Rebuilding a nanobody's grip on a bacterial DNA-binding protein

The target is a bacterial single-stranded DNA-binding protein, and the binder is a nanobody.

Target sequence: MKKIENSFAVTGFIGKDAEIRSFETASVARFSIAVSRADKTGEETSYVSAFMGIEAWRKNEALDSFDVLKKGELITVEGYFKPEEWTDSKSGEKRNRIVMVATKFYPAPEKEEEKPDQPKQKAVSKKKKASK
Starting nanobody: EVQLAESGGGLVEPGGSLRLSCAASGRTSRIASMGWGRQAPGKQRELVATILKSGMTIYVDSVKGRFTISRDNAKNTVYLQMNSLKPEDTAVYYCNAKQRLSEDDSETSWGQGTQVTVSS

The two are predicted to dock like this:
């Protein structure tokens, strides 16, 4: 049997503090990550921005994990895509969407600067001079 | 250790209001959240409201819009303002504080509880 893959990883800024709803044993945080791109048409540059809607579930004993889900935070989210389907109560039409479900979320790590190679190159130069 | 001291419980008529207080003392530097739970007779303890270090607030649906959790960080004290009280809010209310010990490890401390009774 073939394995079916369904995963994502995304980093972005949170647009508003997460909305959190508590149930008997678990809670869900719903938030959005802002993405933007430049779109150049002729001599004008415009920006296209959209929010990616994400939900995250935690047991009520771990609600402090939602603390990072604040407006303006840069976070990394890992999870999977969940299809949702419903019938619009006003129109009676079937509707569907894809929800991003986070299994992990955390502050985005800092980029590491490249370190100089082999600090022992200075020691080799010193030995060369000392033999004179 | 964290120690929690609750106050503000009592007897109130339906539609009335109460304000609960909970002061934390001891090793408070690792507190990641504070909040309130409640336990009615014959039922399991349920979460009521939580306030995170960031200031985010979380409520169970049955109290949303009626209860407000707030915090005074200088005093390590949280408050629960309970408005429009109903008989089903009758319970022992417990303050809690969650300490984050490591990424994968936490401890929750609970207070002694304060009785809230809503009856005609």
């Amino acid at each position: 049997m073939k394995k079916i893959e369904n995963s994502f990883a995304v980093t972005g800024f949170i647009g508003k503090d997460a909305e959190i709803r508590s149930f008997e044993t678990a809670s869900v945080a719903r938030f959005s990550i802002a993405v933007s791109r430049a779109d150049k048409t002729g001599e004008e540059t415009s920006y296209v921005s959209a929010f990616m809607g994400i939900e995250a579930w935690r047991k009520n004993e771990a609600l402090d994990s939602f603390d990072v889900l604040k407006k303006g935070e840069l976070i990394t989210v890992e999870g999977y895509f969940k299809p949702e389907e419903w019938t619009d109560s006003k129109s009676g039409e079937k509707r569907n969407r894809i929800v991003m479900v986070a299994t992990k979320f955390y502050p985005a790590p800092e980029k590491e600067e490249e370190k100089p190679d082999q600090p022992k190159q200075k020691a080799v130069s010193k030995k060369k001079k000392a033999s004179k | 250790e964290v120690q929690l001291a609750e106050s503000g419980g009592g007897l109130v008529e339906p539609g009335g209001s109460l304000r609960l207080s909970c002061a934390a003392s001891g090793r408070t530097s690792r507190i990641a959240s504070m909040g309130w739970g409640r336990q009615a007779p014959g039922k399991q303890r349920e979460l009521v409201a939580t306030i995170l270090k960031s200031g985010m607030t979380i409520y169970v649906d049955s109290v949303k819009g009626r209860f407000t959790i707030s915090r005074d960080n200088a005093k390590n004290t949280v408050y629960l303002q309970m408005n429009s009280l109903k008989p089903e809010d009758t319970a022992v209310y417990y303050c809690n504080a969650k300490q984050r010990l490591s990424e994968d490890d936490s401890e929750t401390s609970w207070g002694q509880g304060t009785q809230v009774t809503v009856s005609s």

Every structure and every verdict below, good or bad, was computed rather than measured, so whether any of these designs really binds is unknown. Binder residues are numbered straight along the chain, not by an antibody scheme.

Round 1 tested M56L, in the binder's second binding loop, CDR2. It came out ahead of the starting design in the prediction and became the best design so far. Met56 had touched only the target's Lys70. Leu56 instead sat among Asp17, Ile20, Asp67, Leu69 and Lys70, a patch that includes two greasy side chains. Leucine's compact, branched shape probably fills that space better than methionine's long, flexible one. Nearby, Ser54 gained a backbone hydrogen bond to Lys70, and Tyr59 gained a backbone-to-backbone one with Ser22.

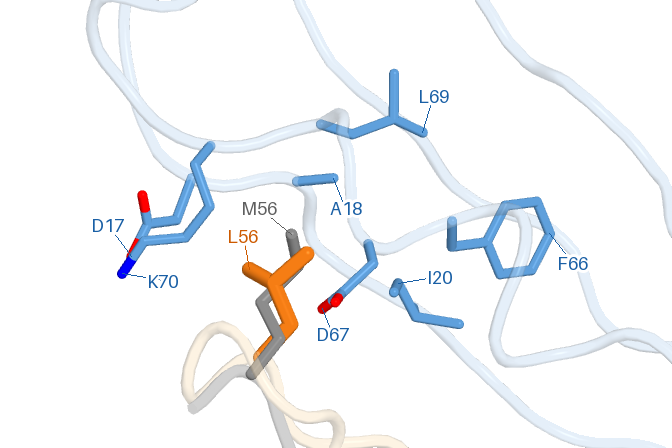
M56L, with the old side chain in gray, the new one in orange and target residues including Ile20, Asp67, Leu69 and Lys70 in blue. Only one of the repeated predictions is pictured each time, with dashes for its possible hydrogen bonds; only those that persist from model to model count as bonds in the text.

Round 2 tested L52I, also in CDR2. This came out far behind in the prediction, so the best design so far still carried Leu52. That leucine rested against the target's Leu63, Asp64, Phe66 and Asp67. With isoleucine the model gave no reliable placement, so there are no new contacts to compare. The two side chains are equally greasy and the same size, differing only in where they branch, which suggests that this spot is sensitive to shape.

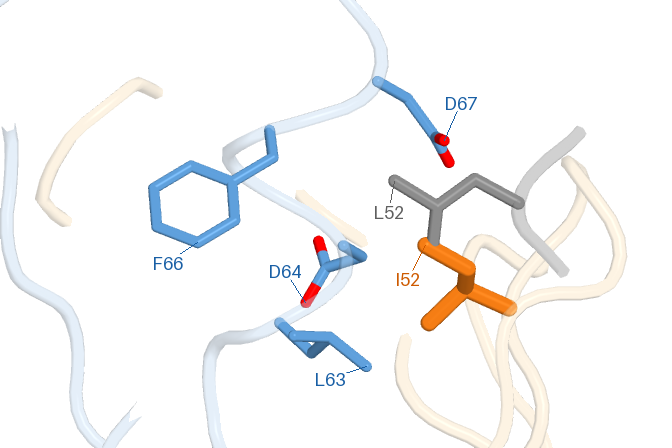
L52I, shown with target residues Leu63, Asp64, Phe66 and Asp67.

Round 3 paired S33R, in the first loop, CDR1, with I58V in CDR2. The pair came out ahead in the prediction, and both mutations were carried forward. Ser33 had made no steady contact with the target. Arg33 formed a salt bridge with Asp64, reached the backbone of Asn60 with a side-chain hydrogen bond, and lay against Leu63. Val58 kept Ile20 and Ser22 but lost Leu63. The likely reason for the gain is the new positive charge beside an acidic residue, though the pair was not split to check.

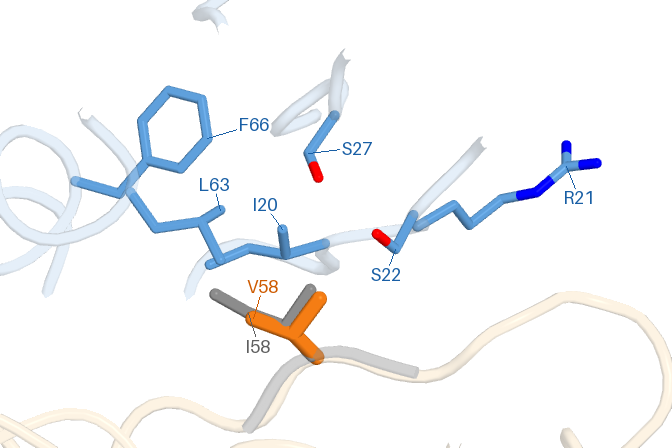
I58V, shown with target residues including Ile20, Ser22 and Leu63.

Round 4 tested S54A, in CDR2. It came out behind in the prediction, so Ser54 stayed. The backbone at this position hydrogen-bonded to the target's Asp67 and Lys70 both before and after the change. What vanished was the serine side chain's own hydrogen bond to Asp67, because alanine has no hydroxyl group. That loss is the simplest explanation for the setback. Leu52 also lost its contact with Asp67.

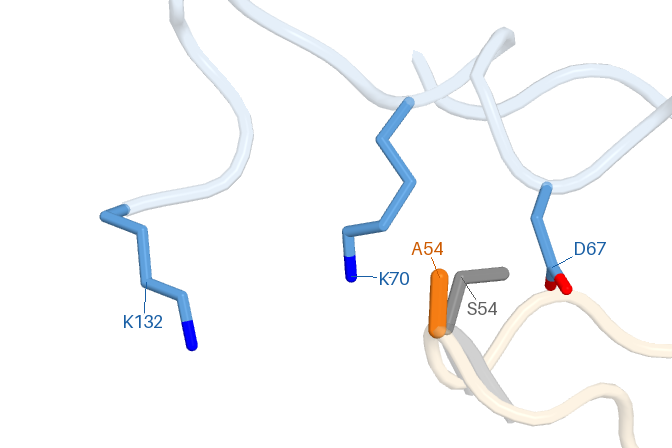
S54A, shown with target residues Asp67, Lys70 and Lys132.

Round 5 paired L56T with V58I, both in CDR2. Together they came out far behind in the prediction, and neither was kept. Thr56 held only a hydrogen bond to Lys70, where Leu56 had touched five target residues. Ile58 regained Leu63 but gave up Ser22, while Arg33 and Leu52 both lost their contact with Leu63. Swapping a greasy side chain for a smaller, more polar one beside Ile20 and Leu69 probably hurt, but the share owed to V58I is unknown.

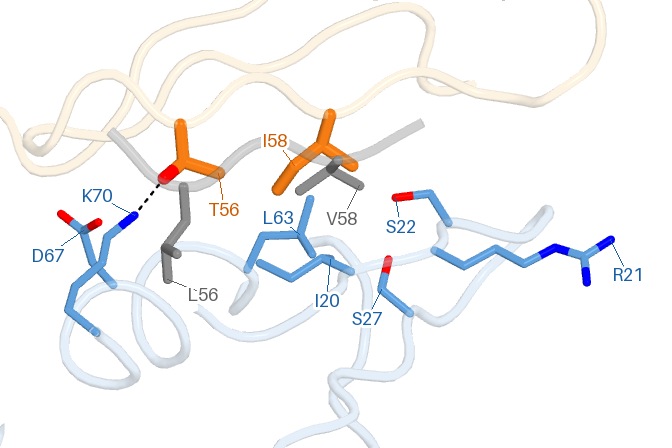
L56T and V58I, shown with target residues including Ile20, Ser22, Leu63 and Lys70.

Round 6 paired R33E, in CDR1, with S54K, in CDR2. The pair came out behind in the prediction, and the best design so far was unchanged. Glu33 hydrogen-bonded to the backbone of Asp64, but its negative charge now sat close to that residue's own, where Arg33 had made a salt bridge. Lys54 kept the backbone bonds to Asp67 and Lys70 and gained a salt bridge with the target's Glu73, at the cost of serine's side-chain bond to Asp67. The clash of like charges at Asp64 may well have outweighed the new bridge.

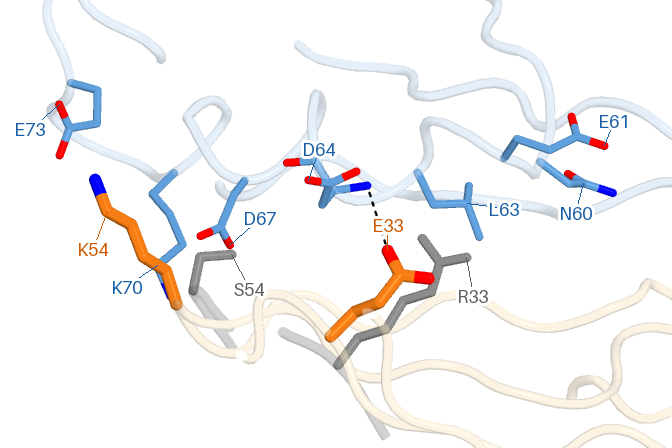
S54K and R33E, shown with target residues including Asp64, Asp67, Lys70 and Glu73.

Round 7 paired K53E with G55L, neighbors in CDR2. This combination came out far behind in the prediction and was dropped. Glu53 kept the backbone hydrogen bond that Lys53 had made to Asp67, but it brought a negative charge close to that acidic residue. Position 55 had no steady target contact as glycine and gained none as leucine. Repulsion at Asp67 is a plausible cause, although the bulk added at position 55 could also have contributed.

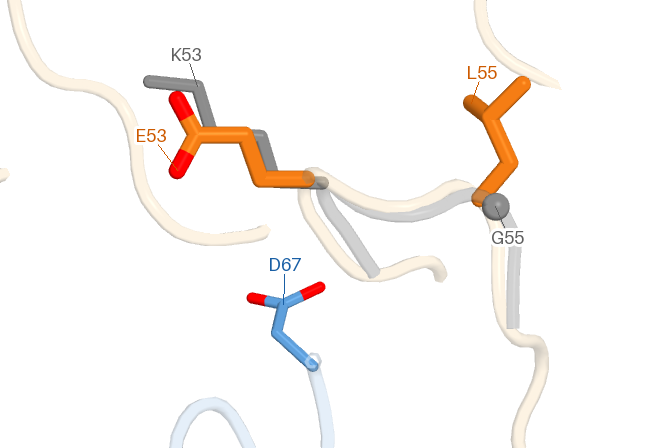
K53E and G55L, shown with target residue Asp67.

Round 8 paired L52K with L56F, again in CDR2. The result was far behind in the prediction, leaving both leucines in place. They had covered Leu63, Phe66 and Asp67 from position 52, and the patch around Ile20 and Leu69 from position 56. The model could not settle the variant in a dependable position, so the cause has to be guessed: lysine puts a charge where a greasy side chain had been, and phenylalanine is bulkier than leucine. Which of the two mattered more can't be told.

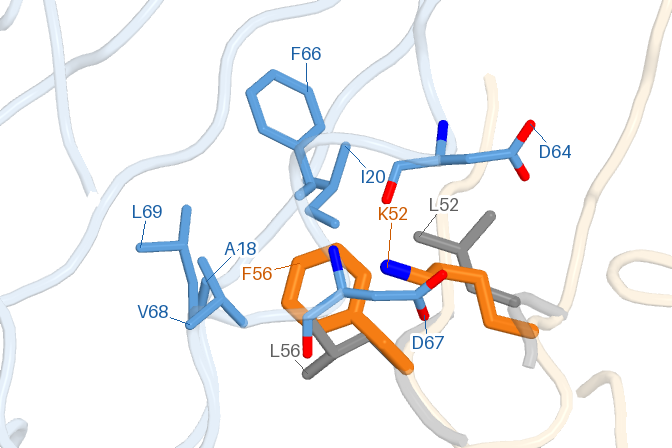
L56F and L52K, with the variant laid onto the earlier design's pose, near target residues including Ile20, Asp67 and Leu69.

Round 9 paired K53E with L56R, in the same loop. It came out far behind in the prediction, and the best design so far stood. Arg56 looked busy: it made a salt bridge with Asp67 and side-chain hydrogen bonds to the backbone of Ala18 and Phe66. Yet the greasy contacts with Ile20 and Leu69 were gone, and Glu53 lost its backbone bond to Asp67 while sitting near that like charge. The new polar contacts apparently did not make up for these losses.

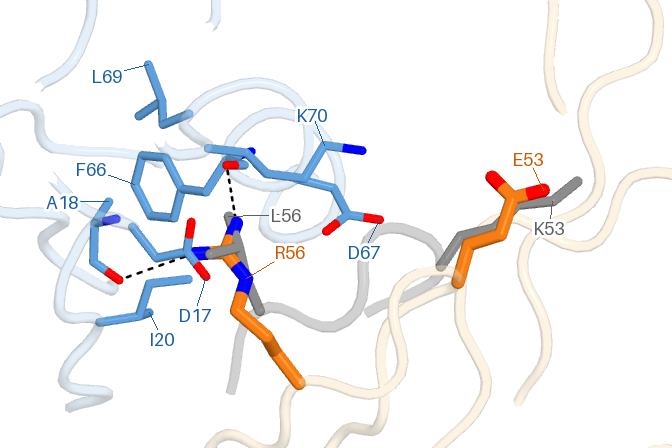
L56R and K53E, shown with target residues including Ala18, Ile20, Phe66 and Asp67.

Round 10 paired R33Y, in CDR1, with K53D, in CDR2. The pair came out far behind in the prediction, so Arg33 and Lys53 remained. Arg33 had bridged to Asp64, and Lys53 had a backbone hydrogen bond to Asp67. No trustworthy pose came back for the variant. Both mutations remove a positive charge facing an acidic stretch of the target, and aspartate adds a negative one, which probably explains at least part of the drop.

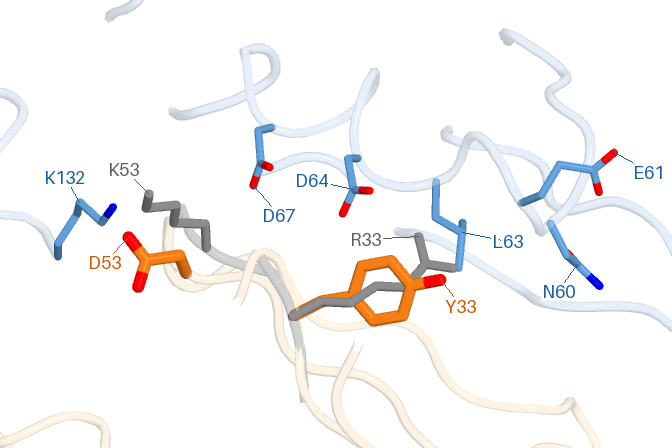
R33Y and K53D, with the variant laid onto the earlier design's pose, near target residues including Asn60, Asp64 and Asp67.

Round 11 tested S54W, in CDR2. It came out far behind in the prediction and was not kept. Ser54 had bonded to Asp67 through both its backbone and its side chain, and to Lys70 through its backbone. The tryptophan version could not be placed with any certainty. Since Ser54 already lies against the target, a side chain as large as tryptophan probably has no room there.

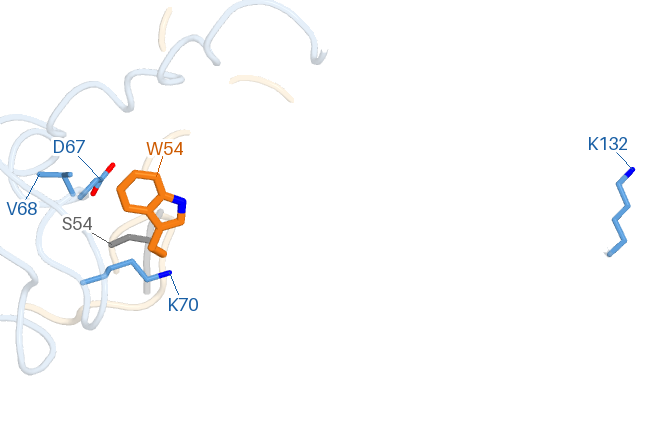
S54W, shown with target residues Asp67, Val68, Lys70 and Lys132.

Round 12 paired T57L, in CDR2, with K98H, in the third loop, CDR3. The pair came out ahead in the prediction and became the best design so far. The contacts do not explain why. Position 57 only grazed Ile20, as threonine and as leucine alike. Lys98 had made a side-chain hydrogen bond to the backbone of Glu61 and a salt bridge with Asp64, while His98 merely brushed those two residues. On paper the interface lost contacts, and which mutation helped is unknown.

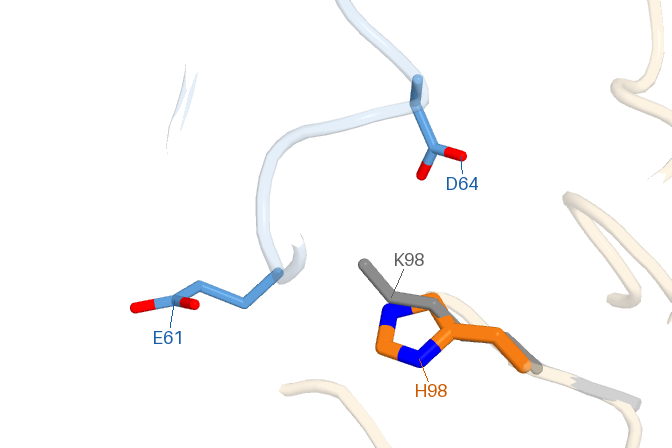
K98H, shown with target residues Glu61 and Asp64.

Round 13 paired R33V, in CDR1, with S54P, in CDR2. This came out far behind in the prediction, and Arg33 and Ser54 were retained. The arginine had been holding Asp64, Asn60 and Leu63, and the serine had been bonded to Asp67 and Lys70. The modelled pose was too uncertain to read. Valine cannot form a salt bridge and proline has no hydroxyl, so the likely loss is polar bonding at both places, in unknown proportions.

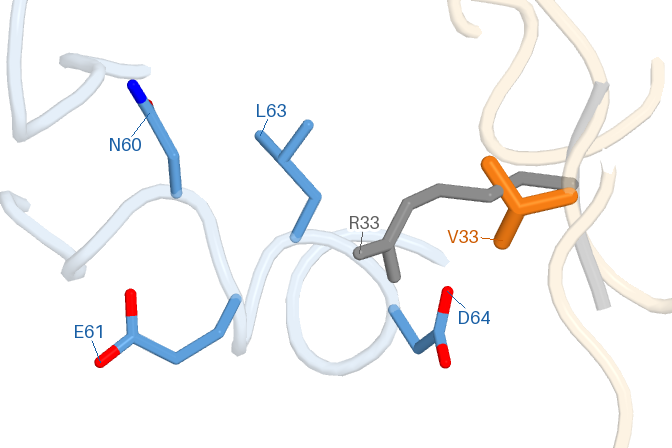
R33V, with the variant laid onto the earlier design's pose, near target residues Asn60, Glu61, Leu63 and Asp64.

Round 14 paired L56Y with L57I, side by side in CDR2. It came out far behind in the prediction, so both leucines stayed. Leu56 was still touching Asp17, Ile20, Asp67, Leu69 and Lys70, while Leu57 had little contact to lose. Again the variant had no pose worth interpreting. Tyrosine is larger than leucine and carries a polar hydroxyl, either of which could suit this patch poorly, but L57I cannot be cleared of blame.

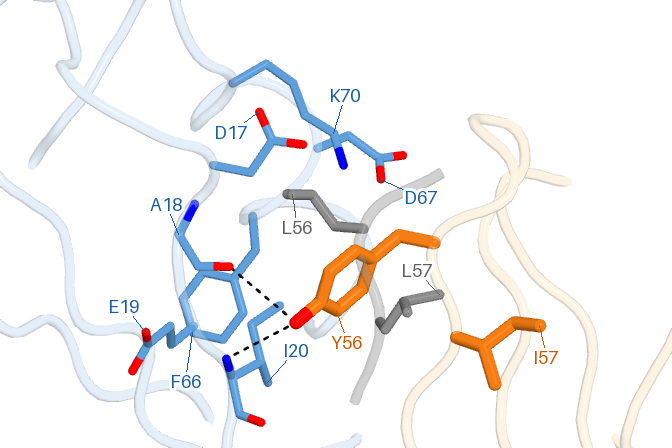
L56Y and L57I, shown with target residues including Asp17, Ile20, Asp67 and Lys70.

Round 15 paired L52T, in CDR2, with R100F, in CDR3. The pair came out far behind in the prediction and was discarded. Leu52 had rested on Leu63 and Asp67, and Arg100 had made a salt bridge with Asp64. The model was unsure where the variant sat. Threonine is smaller and more polar than leucine, and phenylalanine has no charge to offer Asp64, so either change could have done the damage.

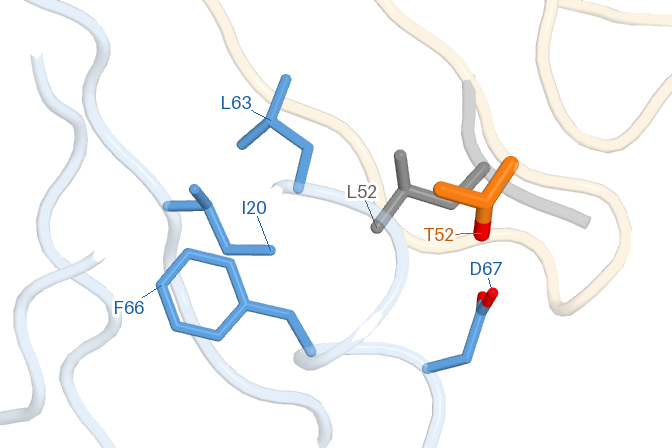
L52T, with the variant laid onto the earlier design's pose, near target residues Ile20, Leu63, Phe66 and Asp67.

Round 16 tested R33E by itself, in CDR1. It came out far behind in the prediction, and Arg33 was kept. The arginine's salt bridge with Asp64, its hydrogen bond to the backbone of Asn60 and its contact with Leu63 were all at stake. No firm pose emerged for glutamate, but a negative charge facing Asp64 would be expected to repel. Here, unlike in round 6, no second mutation shares the blame.

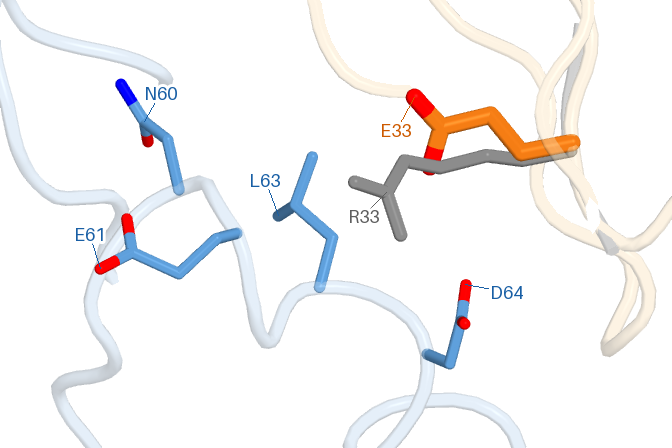
R33E, with the variant laid onto the earlier design's pose, near target residues Asn60, Glu61, Leu63 and Asp64.

The best design overall is therefore the one from round 12, carrying S33R, M56L, T57L, I58V and K98H. It came out far ahead of the starting nanobody in the prediction.

Final nanobody: EVQLAESGGGLVEPGGSLRLSCAASGRTSRIARMGWGRQAPGKQRELVATILKSGLLVYVDSVKGRFTISRDNAKNTVYLQMNSLKPEDTAVYYCNAHQRLSEDDSETSWGQGTQVTVSS

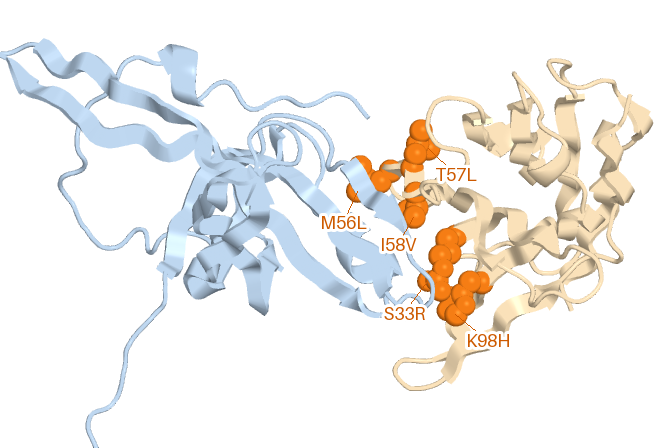
The whole final complex, with the target in pale blue, the binder in pale orange and the side chains that differ from the start as orange spheres.

What does this target want from a binder? The predictions favor leucine at position 56, against Ile20 and Leu69. It beat methionine in a direct swap, while threonine, phenylalanine, arginine and tyrosine all fell far behind, each alongside another mutation. They also favor leucine at 52, near Leu63: isoleucine failed alone, and lysine and threonine failed in pairs.

At position 33, they favor a positive charge facing Asp64. Glutamate lost clearly there on its own, and tyrosine and valine lost in combinations. Arg100 bridges to the same aspartate and looks worth keeping, though it was never tested alone. At 54, a small side chain that can hydrogen-bond to Asp67 is preferred: alanine was worse, tryptophan much worse, and lysine and proline fell behind in pairs.

Acidic residues at 53, close to Asp67, are best avoided, since all three attempts did badly, though always with a partner. Positions 57, 58 and 98 are less settled: their current residues arrived in winning pairs, and nothing shows how much each contributes.